Antibody Fv design against a putative transcriptional regulator from Hyella patelloides

The target was a putative transcriptional regulator from Hyella patelloides, possibly a single domain of it. Its site comprised two largely helical stretches and their adjoining loops, one nearer each end of the chain.

Target sequence: MTRKFMNKRKELGLTQRQVAEAVGVTVQTVSNWETGLYNPKLTLEQVDKLCQVLQSDIKEVKEMFVS

Starting Fv: VH: QVQLQESGPGLVKPSETLSLTCTVSGGSISGRFDSWGWIRQPPGKGLEWIGSIFYSGITFYNPSLKSRVTISVDTSKNQFSLKMNSMTAADTAVYYCARNQPITPPGSGYEITRAFDYWGQGTLVTVSS VL: QSALTQPPSVSGAPGQRVAISCTGSSANIGAGYPVHWYQQLPRTAPKLLIYGGNRRRSGVPDRFSGSQSGTSASLVITGLQPEDEADYFCQSQDGSLGAAVFGTGTKVTVL

Predicted complex (target, then binder):
Amino acid sequence: MTRKFMNKRKELGLTQRQVAEAVGVTVQTVSNWETGLYNPKLTLEQVDKLCQVLQSDIKEVKEMFVS
Amino acid sequence: QVQLQESGPGLVKPSETLSLTCTVSGGSISGRFDSWGWIRQPPGKGLEWIGSIFYSGITFYNPSLKSRVTISVDTSKNQFSLKMNSMTAADTAVYYCARNQPITPPGSGYEITRAFDYWGQGTLVTVSS
Amino acid sequence: QSALTQPPSVSGAPGQRVAISCTGSSANIGAGYPVHWYQQLPRTAPKLLIYGGNRRRSGVPDRFSGSQSGTSASLVITGLQPEDEADYFCQSQDGSLGAAVFGTGTKVTVL
Repeated sequence: MTRKFMNKRKELGLTQRQVAEAVGVTVQTVSNWETGLYNPKLTLEQVDKLCQVLQSDIKEVKEMFVS
Repeated sequence: QVQLQESGPGLVKPSETLSLTCTVSGGSISGRFDSWGWIRQPPGKGLEWIGSIFYSGITFYNPSLKSRVTISVDTSKNQFSLKMNSMTAADTAVYYCARNQPITPPGSGYEITRAFDYWGQGTLVTVSS
Repeated sequence: QSALTQPPSVSGAPGQRVAISCTGSSANIGAGYPVHWYQQLPRTAPKLLIYGGNRRRSGVPDRFSGSQSGTSASLVITGLQPEDEADYFCQSQDGSLGAAVFGTGTKVTVL
């Protein structure tokens, strides 16, 4: 099952590498978020960066990872 | 209405560093979700994305240029800048700054996308002795 | 070598239909990245025309339409007007390159 996160990332024209670099995680970590294998476990600084590049507030980002 | 204006030298010597500034008016560069890009166009040729920056300093670069490009933002001056080292004749181009903005279709519950919605007028940079 | 290929030129008489293809790959359009289209009138900056594959920017006439499917996208101009003579560029993202990519550009000539 594809998470809303993957669709949002692609709509915004963000590659997995760009998200990974912005947040400070590996490309594999971003891939694992998209497959549903793992949920993000991030510091507050990392959450701020993720929200910025996803153009979303924290509530919207949380919904992107609900399966 | 947001307006962008490039400024900098029109002539650069080979091997030297290009330095350009984009001044943003009619809006703030510190928009939470905006990113700000540099795109160039050699005369009579196509467009090449150089890189983009968020106000926070998060920066994405074209990997083909990354080794010699630095993009920075100065929120206090409402400006962002491009530095490109080791210029050659192949770098002669019109350089544009542009806003990469999320666009939500009017009256739609549809998904947001983002594109380069406002561009500066462009500045020609010639690399010549 | 551009990741997105367009025909160098297309032409038509006023009132006719022209189509501009943007051919990509599984790394860009085929991966689901949206295609945007820009019009560049002579000696001016590019102007956003179509975004998200098929949506017109406010103020863009109905005779411009966009689509994308598979690894390709298309811009269609119906009812061609003399003021449509310009260069047109598609743009997307490429996941393999990790970059925004522009098409090679198409000059539209109105006969």

Numbering runs sequentially along each chain, not by an antibody scheme. All structures and outcomes were computed, and none was confirmed by experiment. Each step was built on and compared with the current lead, initially the starting Fv.

1. The variant with light-chain G to A at position 32 and D to N at position 94 was predicted to lose much affinity. G32 in CDR-L1 had only grazed target K10, and D94 in CDR-L3 target T15. The variant could not be placed reliably, a result those faint contacts did not explain.

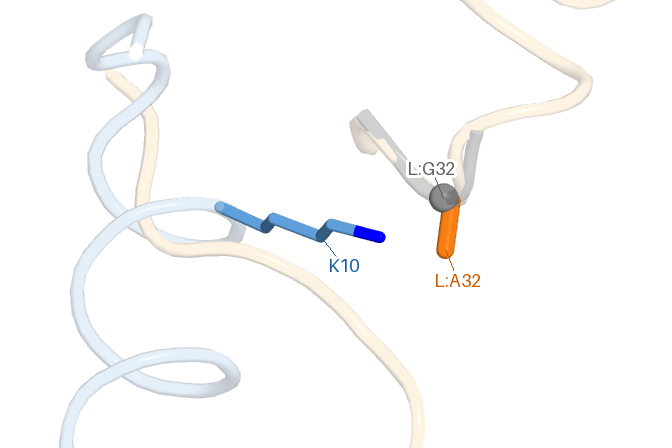
Light-chain G to A at position 32 near target K10, overlaid on the earlier pose, with the old side chain gray, the new one orange and target residues blue. Each close-up shows one of several predicted models, with close polar atoms joined by dashes; some don't hold up in repeat predictions, and the text doesn't count them.

2. Light-chain Y to N at position 33 with G to D at position 98 was likely very detrimental to binding. Y33 had hydrogen-bonded to target R9 and lain against K10, G13 and T15, while G98 had skimmed target T15 and Q18. No dependable pose emerged. Asparagine probably could not cover the ring's footprint, though the aspartate may also have mattered.

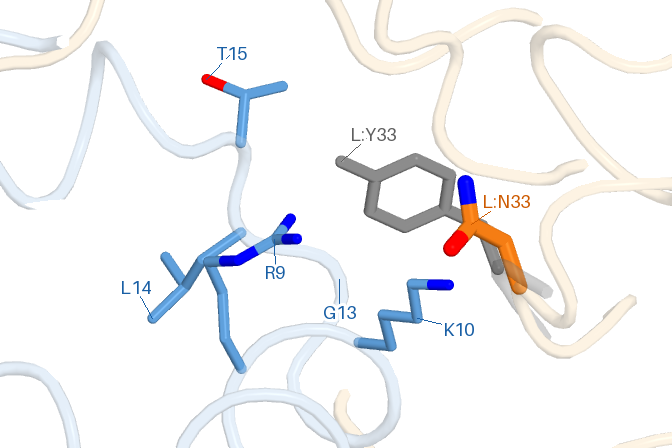
Light-chain Y to N at position 33, with target R9, K10 and G13 to T15.

3. The variant with heavy-chain E to V at position 111 and light-chain G to P at position 98 was modelled as a severely compromised binder. E111 in CDR-H3 had sat near the like-charged target E11, yet the variant lacking that charge had no trustworthy pose. Proline may have strained CDR-L3 where glycine was flexible, or the glutamate may have been useful.

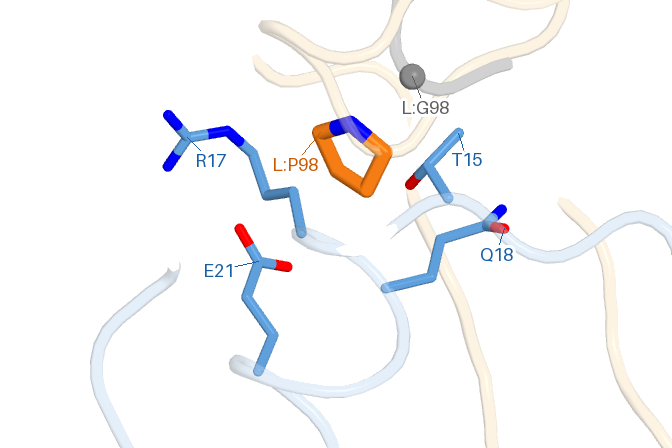
Light-chain G to P at position 98, with target T15, R17, Q18 and E21.

4. With light-chain R to S at position 55 and G to N at position 98, the predicted hold on the target was firmer. Position 55 in CDR-L2 made no lasting contact with either side chain. Where glycine had hardly touched, N98 hydrogen-bonded to target T15 and rested against R17. A neutral amide plausibly suited this polar patch, although it was not tested alone. This variant became the current lead.

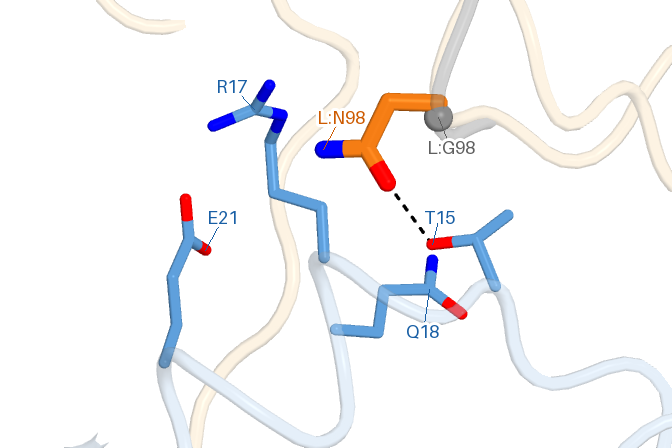
Light-chain G to N at position 98, with target T15, R17, Q18 and E21.

5. The computed consequence of heavy-chain F to I at position 60 and T to D at position 113 was greatly weakened binding. F60 in CDR-H2 had covered target L14, Q18 and A22, and T113 had hydrogen-bonded to the backbone of target E11. The variant's placement was uncertain. Isoleucine offers less surface than a ring, and aspartate would bring negative charge near E11, so either could have been responsible.

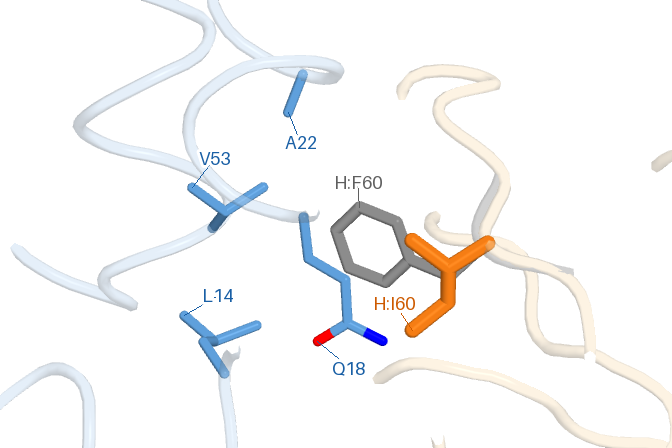
Heavy-chain F to I at position 60, overlaid on the earlier pose, with target L14, Q18, A22 and V53.

6. Light-chain G to Y at position 95 with N to H at position 98 badly hurt predicted binding. G95 had brushed target T15, beside the hydrogen bond from N98, and no reliable complex was obtained. The added rings may have crowded CDR-L3 against the target.

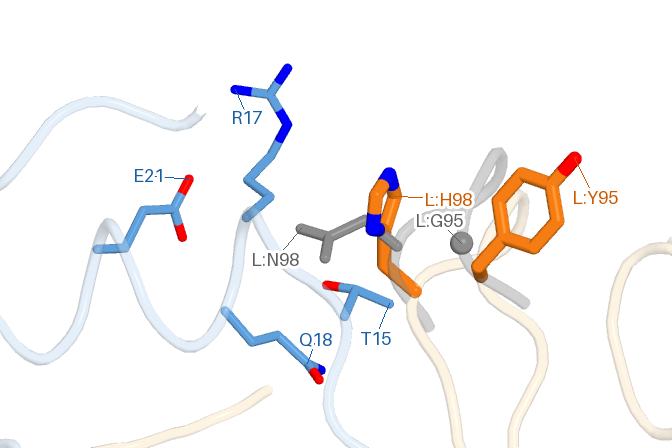
Light-chain G to Y at position 95 and N to H at position 98, with target T15, R17, Q18 and E21.

7. The variant with heavy-chain S to V at position 56 and light-chain Y to F at position 33 was expected to lose much affinity. S56 had hydrogen-bonded to target Q52, and Y33 in the current lead to target R9 and the L14 backbone. The variant had no credible pose. Each substitution removed a hydroxyl while roughly keeping shape, suggesting that at least one hydroxyl mattered.

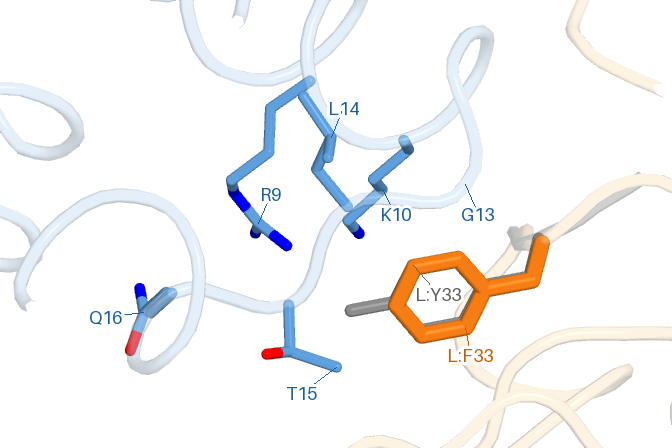
Light-chain Y to F at position 33, with target R9, K10 and G13 to Q16.

8. Heavy-chain D to S at position 34 with light-chain Q to T at position 93 was likely beneficial for binding. D34 in CDR-H1 had made no steady contact, and S34 just reached target Q55. T93 kept the glutamine's packing against target G13 and added a hydrogen bond to its backbone. Glycine leaves the backbone accessible, which may suit a short hydroxyl side chain. Both substitutions entered the current lead, with their shares of the gain unresolved.

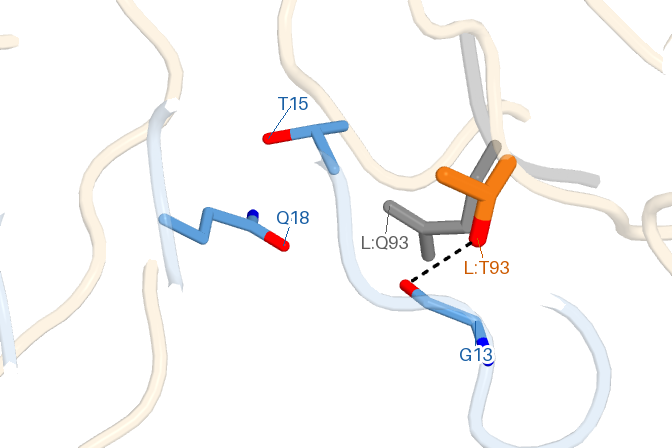
Light-chain Q to T at position 93, with target G13, T15 and Q18.

9. The variant with heavy-chain P to I at position 102 was modelled as an improved binder. Proline in CDR-H3 had packed against target Q55, whereas isoleucine reached both Q55 and L12. Heavy-chain F54 also came against target Q55, while heavy-chain R32 lost a salt bridge to target D48. Better hydrophobic coverage of L12 probably accounted for the gain from this lone substitution, which was carried forward.

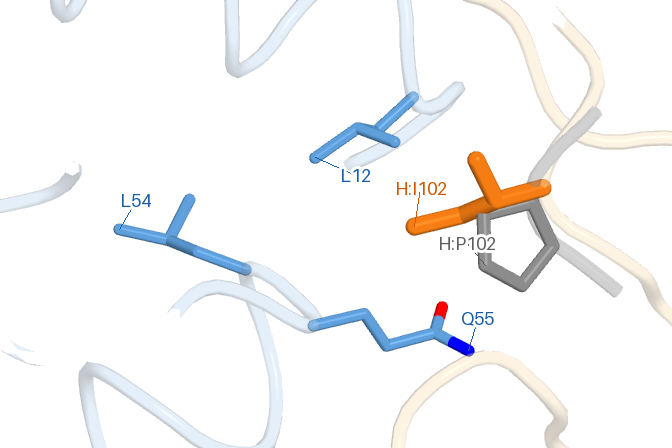
Heavy-chain P to I at position 102, with target L12, L54 and Q55.

10. With heavy-chain R to I at position 32 and F to Q at position 60, the predicted hold was far looser. R32 in CDR-H1 had by then paired with target E60, and F60 had lain across target L14, Q18, A22 and V53. No convincing pose remained. Isoleucine cannot form a salt bridge, and glutamine seemed a poor match for a mostly hydrophobic patch.

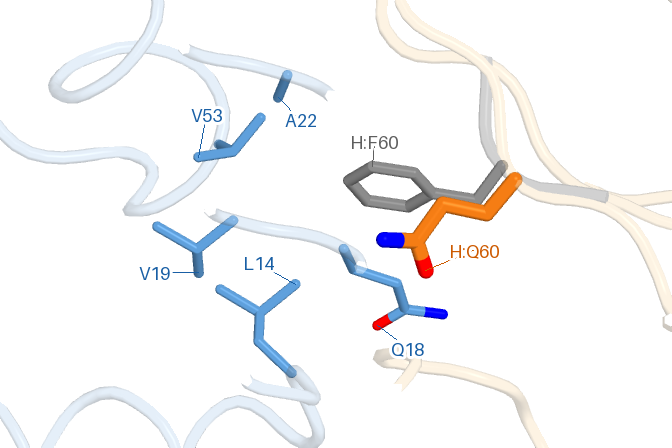
Heavy-chain F to Q at position 60, overlaid on the earlier pose, with target L14, Q18, V19, A22 and V53.

11. The computed consequence of heavy-chain S to T at position 56 and R to V at position 114 was strengthened binding. T56 kept a hydrogen bond to target Q52 and added packing, though the serine's backbone bond disappeared. V114 stayed against target L12 but gave up the arginine's hydrogen bonds to the L12 backbone and Q55. Heavy-chain I58 gained contact with target A22, while heavy-chain F54 left target V53 and T113 lost its bond to target E11. Closer nonpolar fit may have outweighed these losses. The pair joined the current lead.

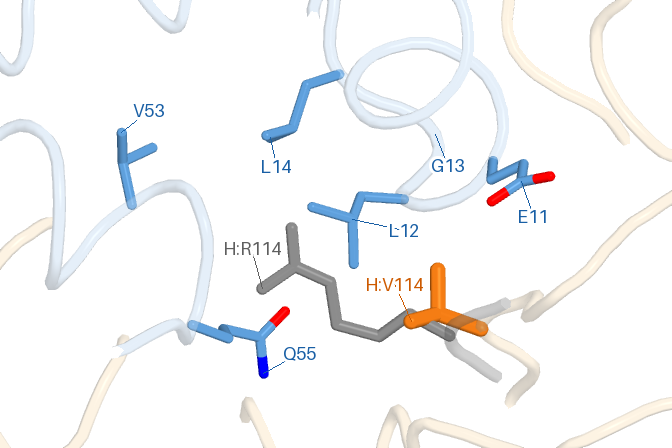
Heavy-chain R to V at position 114, with target E11 to L14, V53 and Q55.

12. Light-chain G to D at position 32 neither helped nor hurt predicted binding appreciably. Like glycine, aspartate only grazed target K10, forming no salt bridge despite the opposite charges. The substitution was not kept.

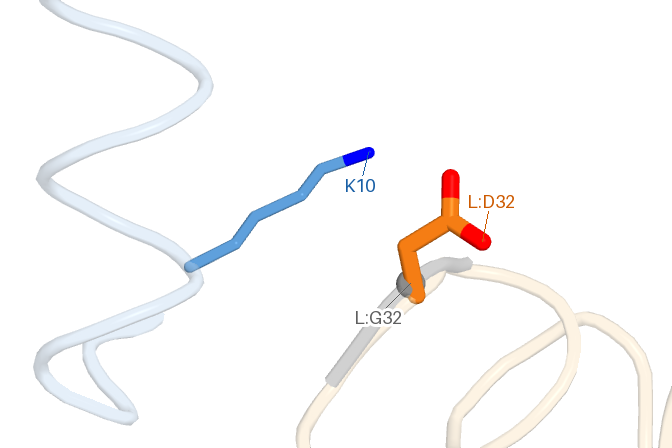
Light-chain G to D at position 32, with target K10.

13. The variant with heavy-chain F to S at position 33 was expected to keep about the same affinity. F33 had packed against target Q52, Q55 and S56 at the start, but now merely brushed Q55, as did serine, so the ring appeared dispensable. Heavy-chain R32 traded its bridge to target E60 for packing on Q55, and heavy-chain I58 left target A22. The current lead stood.

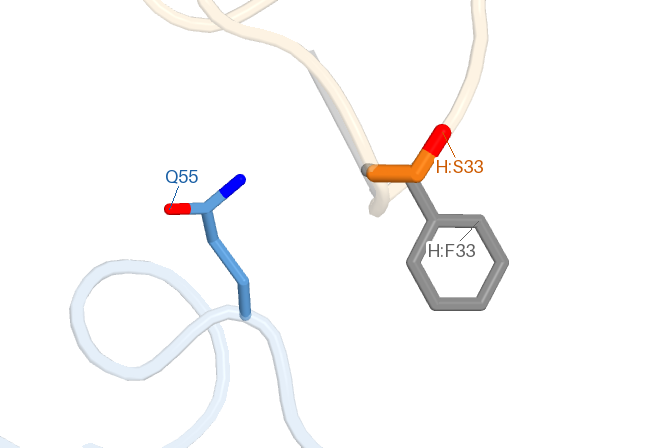
Heavy-chain F to S at position 33, with target Q55.

14. Light-chain A to F at position 99 was likely very detrimental to binding. Alanine had skimmed target T15, phenylalanine only skimmed T15 and Q18, and heavy-chain I58 lost contact with target A22. These small changes did not explain so large a drop, though the ring may have disturbed the fit of CDR-L3.

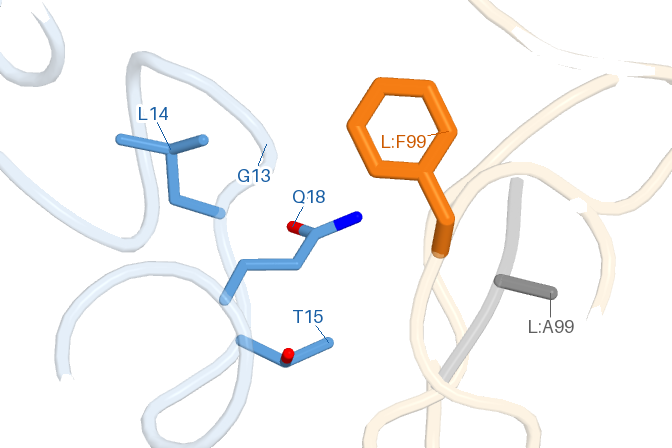
Light-chain A to F at position 99, with target G13 to T15 and Q18.

15. The variant with heavy-chain T to Y at position 56 and light-chain Y to I at position 33 was modelled as a heavily compromised binder. T56 had engaged target Q52, and Y33 target R9, K10, G13 and L14. The variant could not be positioned with confidence. Tyrosine may have been too long for the Q52 contact, and isoleucine lacked both the ring and the hydroxyl of Y33.

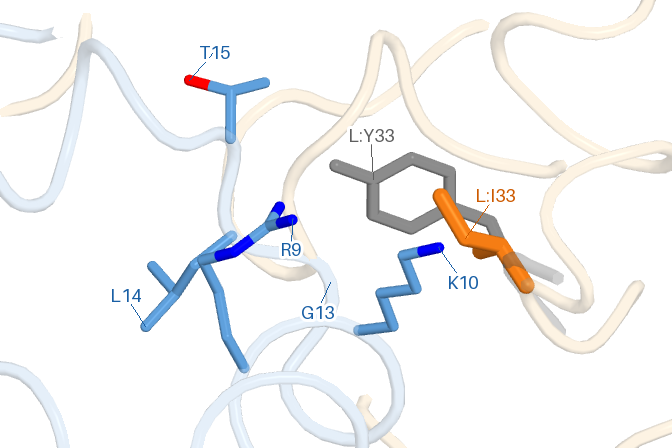
Light-chain Y to I at position 33, overlaid on the earlier pose, with target R9, K10 and G13 to T15.

16. With heavy-chain V to R at position 114 and light-chain N to G at position 98, both reversions, the predicted hold was looser. Arginine regained hydrogen bonds to target L12 and Q55, heavy-chain S34 bonded to target Q55 through a backbone contact, and heavy-chain I58 reached target V53. Glycine, however, gave up the bond to target T15 and the packing against R17. The result fitted a useful role for N98, V114 or both.

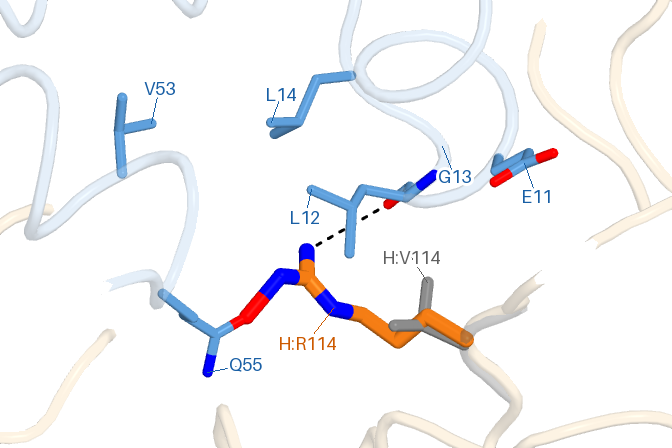
Heavy-chain V to R at position 114, with target E11 to L14, V53 and Q55.

The best design overall came from step 11. It carried heavy-chain S34, T56, I102 and V114 with light-chain S55, T93 and N98, had a confidently modelled interface, and was predicted to bind far better than the start.

Final Fv: VH: QVQLQESGPGLVKPSETLSLTCTVSGGSISGRFSSWGWIRQPPGKGLEWIGSIFYTGITFYNPSLKSRVTISVDTSKNQFSLKMNSMTAADTAVYYCARNQIITPPGSGYEITVAFDYWGQGTLVTVSS VL: QSALTQPPSVSGAPGQRVAISCTGSSANIGAGYPVHWYQQLPRTAPKLLIYGGNSRRSGVPDRFSGSQSGTSASLVITGLQPEDEADYFCQSTDGSLNAAVFGTGTKVTVL

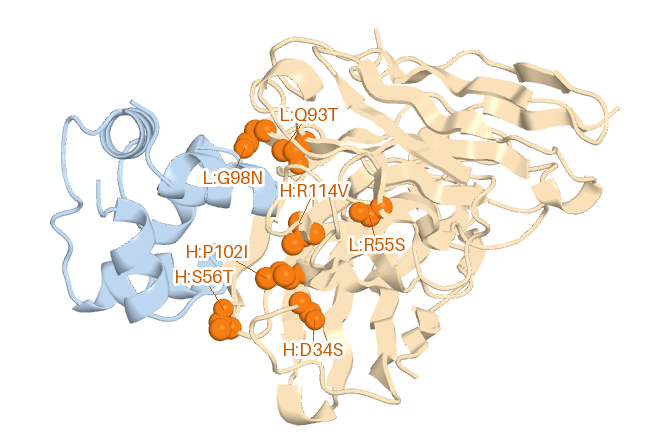
The final complex, with the target pale blue, the binder pale orange and side chains that differ from the start as orange spheres.

For this target, the predictions favored hydrophobic cover in two places: aliphatic heavy-chain I102, I112 and V114 around target L12, and aromatic heavy-chain F60 across target L14, Q18, A22 and V53. Around these they favored neutral hydrogen-bonding side chains, namely light-chain Y33 at target R9 and L14, light-chain T93 at target G13, light-chain N98 at target T15, and a small hydroxyl residue at heavy-chain position 56 for target Q52. Salt bridges joined heavy-chain R32 to target D57 and E60, and heavy-chain E111 to target K8.

The predictions disfavored every variant that replaced light-chain Y33 or heavy-chain F60, R32 or E111, or put rings at light-chain positions 95, 98 or 99. Most of that evidence came from paired substitutions. Only two effects were isolated, the predicted gain from isoleucine at heavy-chain position 102 and the large predicted loss from phenylalanine at light-chain position 99, while the single changes at light-chain position 32 and heavy-chain position 33 made little difference.